A binder to this site on the conjugal transfer protein TraO, from Pseudomonadota, has to cover nonpolar side chains on the target's strands while accommodating the polar groups of a neighbouring loop. Burying the former is generally favourable, whereas burying the latter costs energy unless new hydrogen bonds replace those to water. All structures and binding effects described here are computed, not measured.

Target sequence: MKQRLLVMNGQKLVQDEKAPGKWETVNVEKAGALKPAIYNIYLSQQADKTAAHSGVILHANKESIYQQSGRDFVQHKRSDFDKVPEIGSAKIITYSAESGRAQVDTPTQTQSRGVKR

Starting design, a 65-residue minibinder: QNYPYQDFTGFSADAVREFLEAALDYYRKHLVGVYNILDNMKRQFPDDPEKMAIIEEYERKANAQ

Predicted starting complex, target first:
Amino acid sequence: MKQRLLVMNGQKLVQDEKAPGKWETVNVEKAGALKPAIYNIYLSQQADKTAAHSGVILHANKESIYQQSGRDFVQHKRSDFDKVPEIGSAKIITYSAESGRAQVDTPTQTQSRGVKR
Amino acid sequence: QNYPYQDFTGFSADAVREFLEAALDYYRKHLVGVYNILDNMKRQFPDDPEKMAIIEEYERKANAQ
């Protein structure tokens, strides 16, 4: 069953596709800082634990944490995290090679440093 | 209800259509939410005839509810 997020009017609507093109809202949550959009999280791929994943945290449930990374949706296992990162925040998620646990960092603002060339 | 002003800049025409269809489907019986979205989009795309045509189409659909 496909699931998506419809974010509008300050709400995040968790929707299941009950029939082709027929979406039913199964939960309503606060949008937080999420921009209004349709987020097709059913297109998510499991996180590559050897890569860094940068982007906005969209949604979490008992099983998963969903992140938008560029054009892609990434699904992280909830059990790899101590806590859910703030919904709507931009995060950099990496994984410890030793423990397999997620490490969550906030992107720093890039400051211009003159490179003399 | 007091809905926030929302930023739709960057939406393609296809994204506008898909979003308005989803919003109208959800708000079938309580259309104030749809009218807020329509108003926000009209303010953001005043010089975009393709997007305005879509917005006006969905305004007519909302009015026909």

In the starting model, the binder's first helix lays F19, A22, A23 and Y26 across a surface that includes target L6, M8 and L13. The binder's N-terminal loop reaches target N9, P36 and A37, and its second helix meets target M8 and N9.

## Mutant 1: E21Q

Relative to the starting design, E21Q is predicted to strengthen the association with the target. This first-helix position makes no lasting contact with TraO as either glutamate or glutamine. The substitution removes a negative charge at nearly constant size, but the contacts do not explain the gain. E21Q is carried forward.

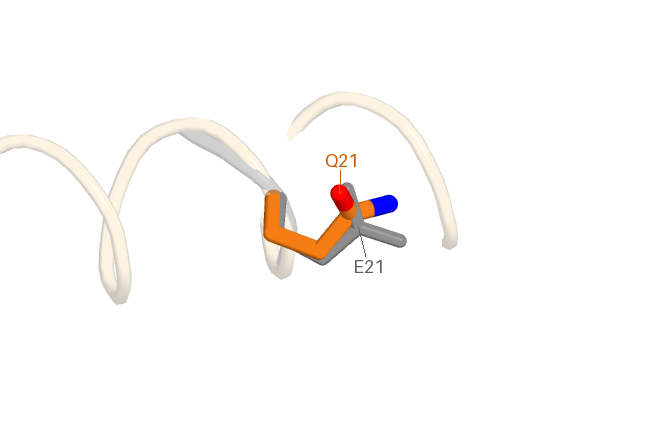
E21Q, with the old side chain in gray and the new one in orange; target residues, blue in these close-ups, are too distant to appear here. Here and below, any dashes link polar atoms that lie close in one sampled model; the discussion ignores those that don't recur across predictions.

## Mutant 2: F19Y

Per the model, F19Y probably does not alter affinity for the target. Binder F19, in the first helix, rests against target L6, V7, M8, P36 and A37. Tyrosine keeps these contacts and adds a hydrogen bond to the V7 backbone, while binder A23 loses touch with target M8. The new bond may only repay the cost of taking the hydroxyl out of water. F19 stays.

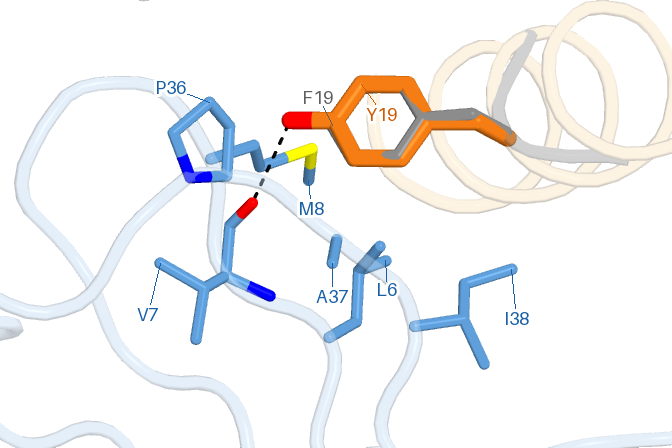
F19Y among target L6, V7, M8, P36, A37 and I38.

## Mutant 3: F19T

F19T likely disfavors complex formation, according to the prediction. Of the patch that phenylalanine covers, the small, branched threonine reaches only target M8. Elsewhere, binder P4, A22 and Y26 come away from target N9, L6 and T25, respectively. New contacts, including a salt bridge from binder E18 to target R4, apparently cannot make up for the missing ring, and the substitution is dropped.

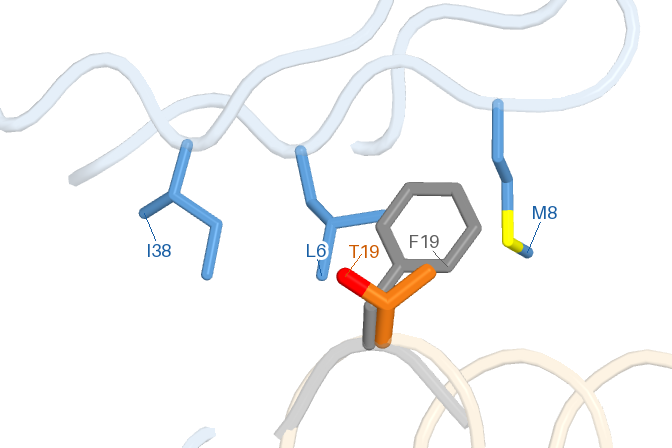
F19T with target L6, M8 and I38, the old binder overlaid on the new pose.

## Mutant 4: N40Q

Compared with the best design so far, N40Q strengthens the modelled association. Binder position 40 lies in the second helix, and the substitution extends its amide side chain by a methylene. Neither residue engages the target steadily. Glutamine generally suits a helix better than asparagine, so the benefit may come through the binder's own fold. N40Q joins E21Q.

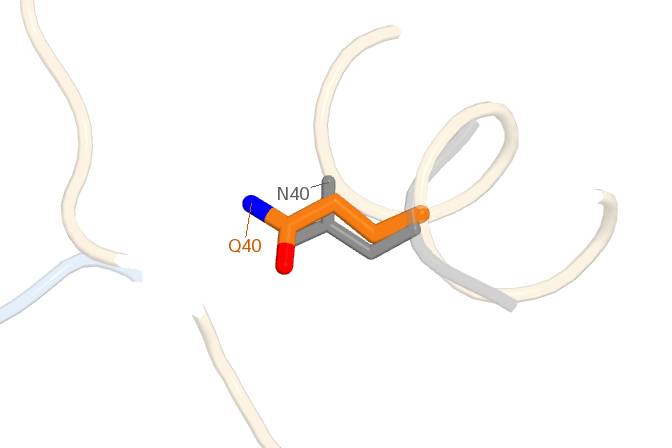
Binder substitution N40Q, with no target residue near enough to draw.

## Mutant 5: I37Y

The model indicates that I37Y probably lowers affinity sharply. Binder I37 sits in the second helix against target M8 and N9, and with tyrosine there the complex cannot be placed reliably. A plausible reading is that a long ring with a polar tip does not fit where the compact isoleucine does. I37 is retained.

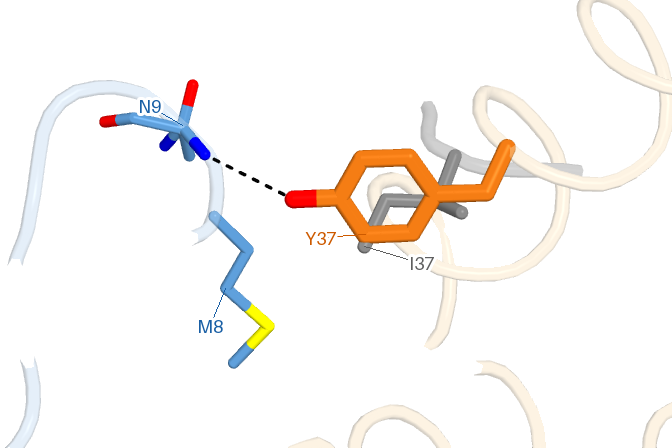
I37Y beside target M8 and N9.

## Mutant 6: L31G

L31G is expected to favor complex formation strongly. The position is in the loop between the binder's helices and has no persistent target contact before or after. Binder F11 loses its contact with target P36, and binder A23 and Y27 lose theirs with target M8, so the contacts do not account for the gain. Glycine may let the loop turn with less strain. The best design so far becomes E21Q/L31G/N40Q.

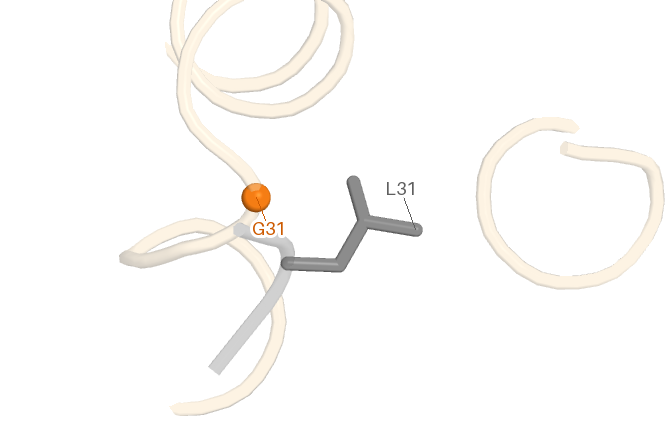
L31G, with the old binder overlaid on the new pose and no target residue in range.

## Mutant 7: F19R

Against the best design so far, F19R greatly weakens the predicted association. Phenylalanine covers the nonpolar patch around target L6, M8 and P36, whereas the arginine mutant has no dependable binding mode. Its charged guanidinium group would presumably have to shed water without finding a countercharge in that patch. The substitution is not kept.

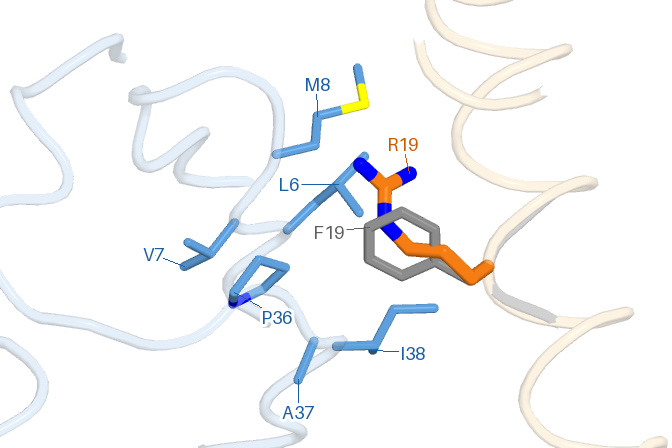
F19R laid onto the earlier design's pose, with target L6, V7, M8, P36, A37 and I38.

## Mutant 8: D7E

By the model's estimate, D7E probably lowers affinity a great deal. Binder D7, in the N-terminal loop, only grazes target P36, while the longer glutamate forms a salt bridge with target K35. The pose shifts: binder Y3 leaves target N9, and binder P4 moves from target N9 and G10 to target N40 and F73. The salt bridge seems to come at the price of the loop's original seating. D7 stays.

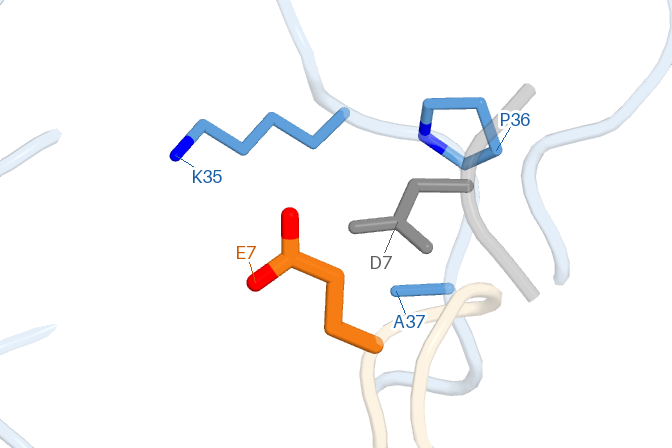
D7E with target K35, P36 and A37, the old binder overlaid on the new pose.

## Mutant 9: F19K

F19K is predicted to disfavor complex formation strongly. A flexible, charged lysine replaces the ring lying on target L6, V7, M8, P36 and A37, and no convincing arrangement of the complex emerges. Together with the arginine result, this suggests that the patch tolerates a positive charge even less than an undersized neutral residue such as threonine. F19 is retained.

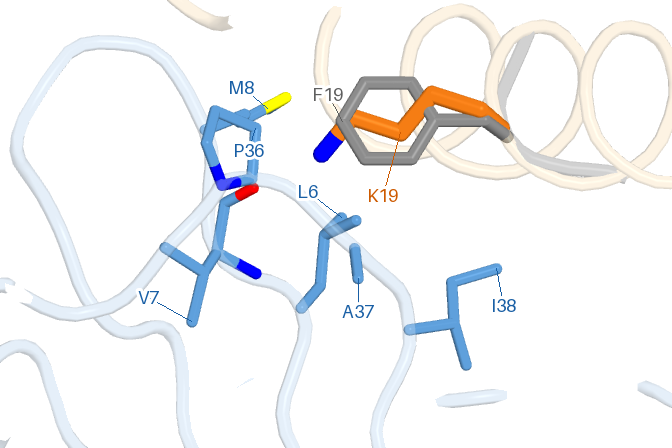
F19K laid onto the earlier design's pose, with target L6, V7, M8, P36, A37 and I38.

## Mutant 10: Y3F

Relative to the best design so far, Y3F leaves the computed association about the same. Either ring in the binder's N-terminal loop leans on target N9, although the mutant loses the contact between binder P4 and target G10. The tyrosine hydroxyl appears dispensable, but removing it brings no clear gain, and Y3 stays.

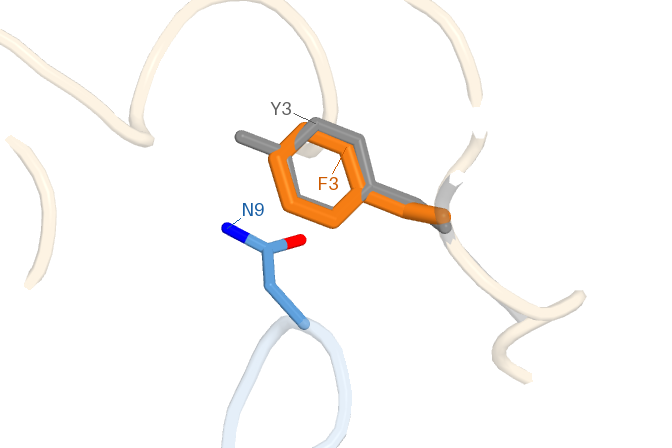
Y3F next to target N9.

## Mutant 11: F8W

Per the model, F8W probably has little effect on affinity. Binder F8 lies against target P36, a common pairing of an aromatic face with a proline ring. Tryptophan preserves it, and binder F11 gains a contact with target A37. This loop position seems to have room for a larger ring without profiting from it. F8 is kept.

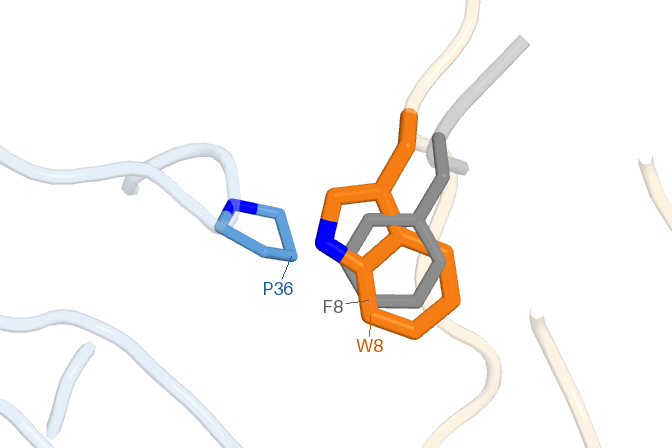
F8W beside target P36.

## Mutant 12: F8A

In the prediction, F8A likely disfavors complex formation by a wide margin. Alanine removes the ring that covers target P36, and the binder's placement becomes uncertain. Since tryptophan is tolerated and a methyl group is not, a broad nonpolar face here probably helps anchor the N-terminal loop. The substitution is dropped.

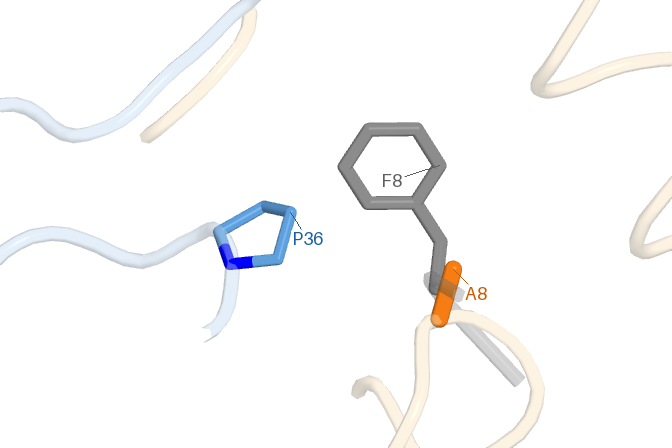
F8A laid onto the earlier design's pose, with target P36.

## Mutant 13: F19Y

Made now in the design that also carries L31G/N40Q, F19Y does not appreciably alter the predicted association. Tyrosine again forms a hydrogen bond to the backbone of target V7. It no longer packs against that residue, but still covers target L6, M8, P36 and A37. The similar outcome in both backgrounds suggests that the ring matters more than the hydroxyl. F19 stays.

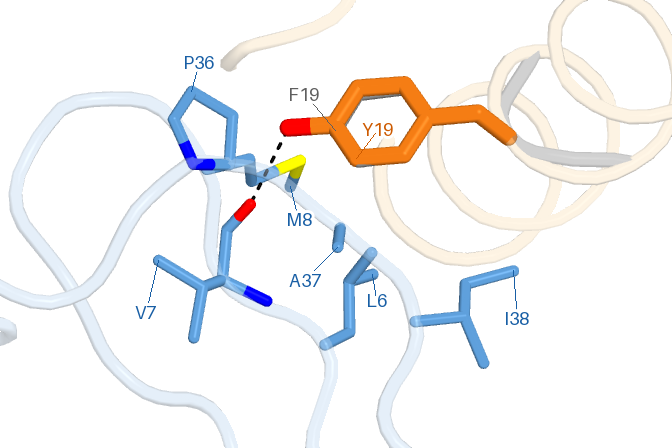
F19Y surrounded by target L6, V7, M8, P36, A37 and I38.

## Mutant 14: A23F

The model suggests that A23F lowers affinity markedly. Binder A23, in the first helix, only brushes target L6 and M8. Phenylalanine makes fuller contact with M8, but binder F19 loses target P36, binder Q6 loses a hydrogen bond to target N9, and binder P4 leaves target G10. The extra bulk appears to displace more valuable interactions than it creates. A23 is retained.

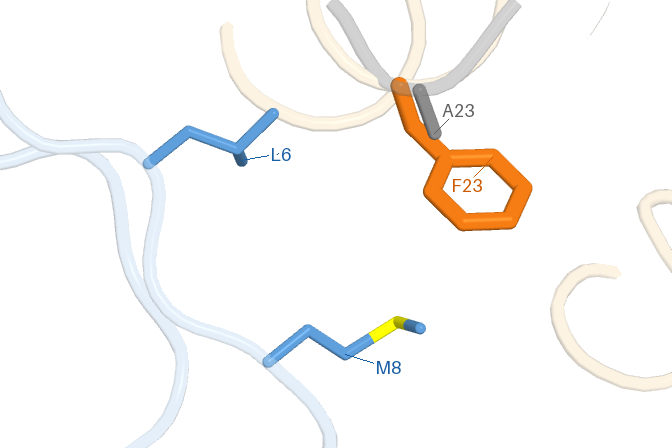
A23F with target L6 and M8.

## Mutant 15: G33Q

G33Q is expected to disfavor complex formation. Binder G33, in the loop between the helices, hydrogen-bonds to target N9 through its backbone, while glutamine holds no stable contact there. Binder P4 also leaves target N9 and G10, although binder F11, A23 and Y27 gain packing. Glycine may permit a backbone shape that presents the bond to N9. G33 stays.

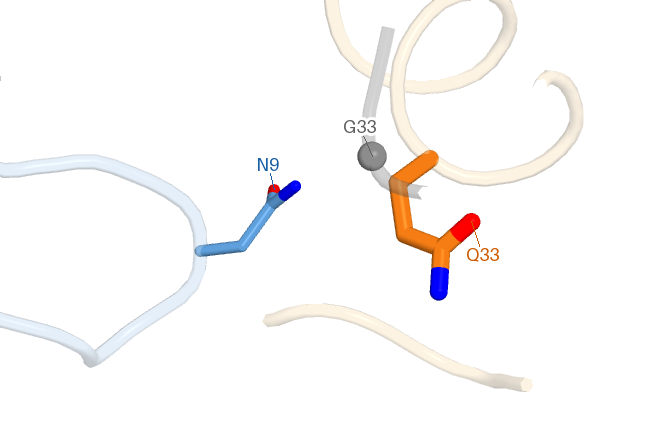
G33Q near target N9.

## Mutant 16: Q6T

Compared with the best design so far, Q6T greatly weakens the modelled association. From the N-terminal loop, binder Q6 hydrogen-bonds to the backbone and side chain of target N9 and touches target P36. Threonine keeps only the P36 contact, probably because it is too short to stand in for the amide. No other contact changes, which points to the lost hydrogen bonding as the cause. Q6 is kept.

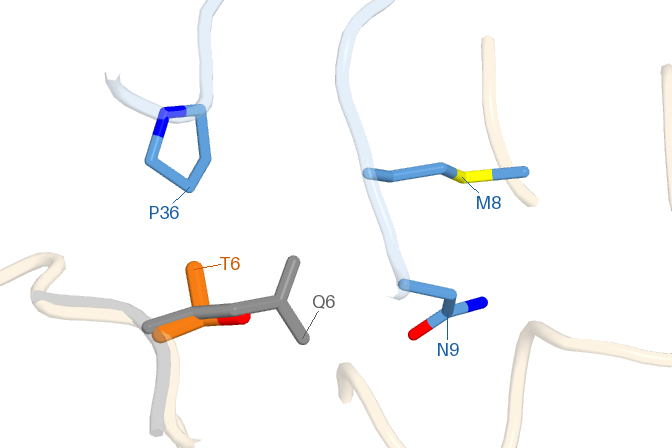
Q6T with target M8, N9 and P36.

## Mutant 17: Y26F

According to the model, Y26F probably does not change affinity. This first-helix residue lies across target M8, L13 and T25 with or without its hydroxyl, so the ring seems to supply the useful contact. The best design so far keeps Y26.

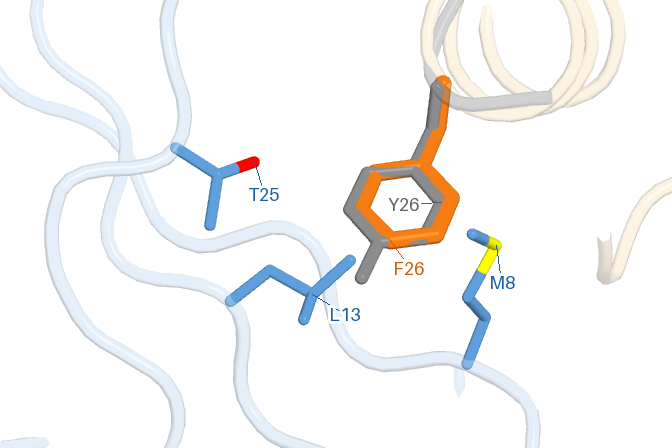
Y26F against target M8, L13 and T25.

## Mutant 18: A23K

A23K is computed to disfavor complex formation heavily. Alanine sits at the edge of contact with target L6 and M8, and the lysine mutant yields no trustworthy pose. Charge beside these nonpolar residues may contribute, but uncharged phenylalanine also fares badly, so limited space is the simpler inference. A23 stays.

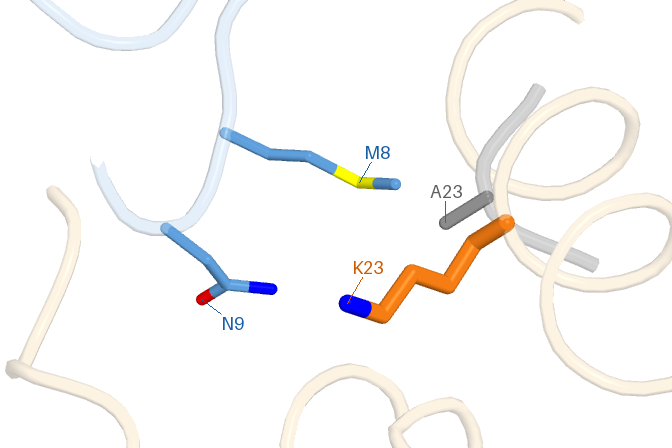
A23K laid onto the earlier design's pose, with target M8 and N9.

## Mutant 19: Q6W

Relative to the best design so far, Q6W is predicted to weaken the association severely. Tryptophan gives up glutamine's hydrogen bonds and only skims target N9 and P36. Binder Y5 takes over from Y3 and P4 at target N9 and G10, and binder D7 forms a salt bridge with target K35. As with threonine, losing the amide that pairs with N9 is the likely problem. The substitution is dropped.

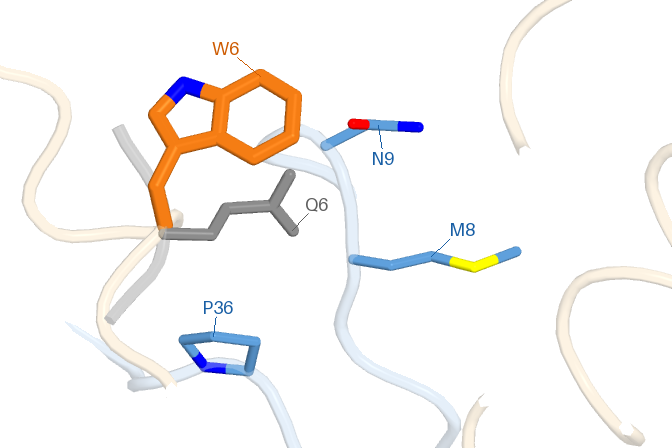
Q6W with target M8, N9 and P36.

## The resulting design and what the site favors

The best design overall is E21Q/L31G/N40Q: QNYPYQDFTGFSADAVREFLQAALDYYRKHGVGVYNILDQMKRQFPDDPEKMAIIEEYERKANAQ

It is predicted to bind far better than the starting design, and its interface is modelled with confidence. None of its substitutions makes steady contact with TraO, so their benefit is presumably indirect.

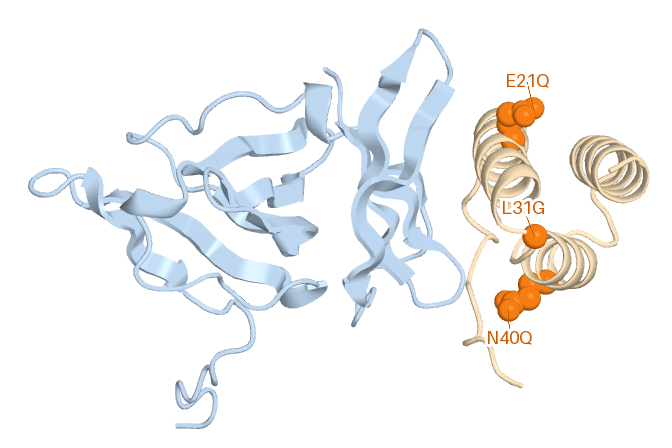
The whole final complex, with the target in pale blue, the binder in pale orange and the E21Q/L31G/N40Q side chains as orange spheres.

On the nonpolar surface, the predictions favor aromatic rings. Binder position 19 takes phenylalanine or tyrosine over target L6, M8, P36 and A37, and position 8 takes phenylalanine or tryptophan against target P36. At binder position 26, tyrosine and phenylalanine serve equally across target M8, L13 and T25. Nearby, the favored binder residues are a small alanine at 23 and isoleucine at 37, though only tyrosine is compared with the latter.

Around target N9, the predictions favor keeping the hydrogen bonds from the binder's Q6 amide and G33 backbone. Binder N36 also bonds to N9, but its contribution is untested. Away from the interface, they favor glutamine at binder positions 21 and 40 and glycine at 31.

They argue against positive charge at binder position 19, small side chains at 8 or 19, bulk at 23, and lengthening D7 to glutamate. The mutants that gain a salt bridge all lose other contacts and fare worse, so the predicted priority is to keep the target's nonpolar patch covered and its N9 paired.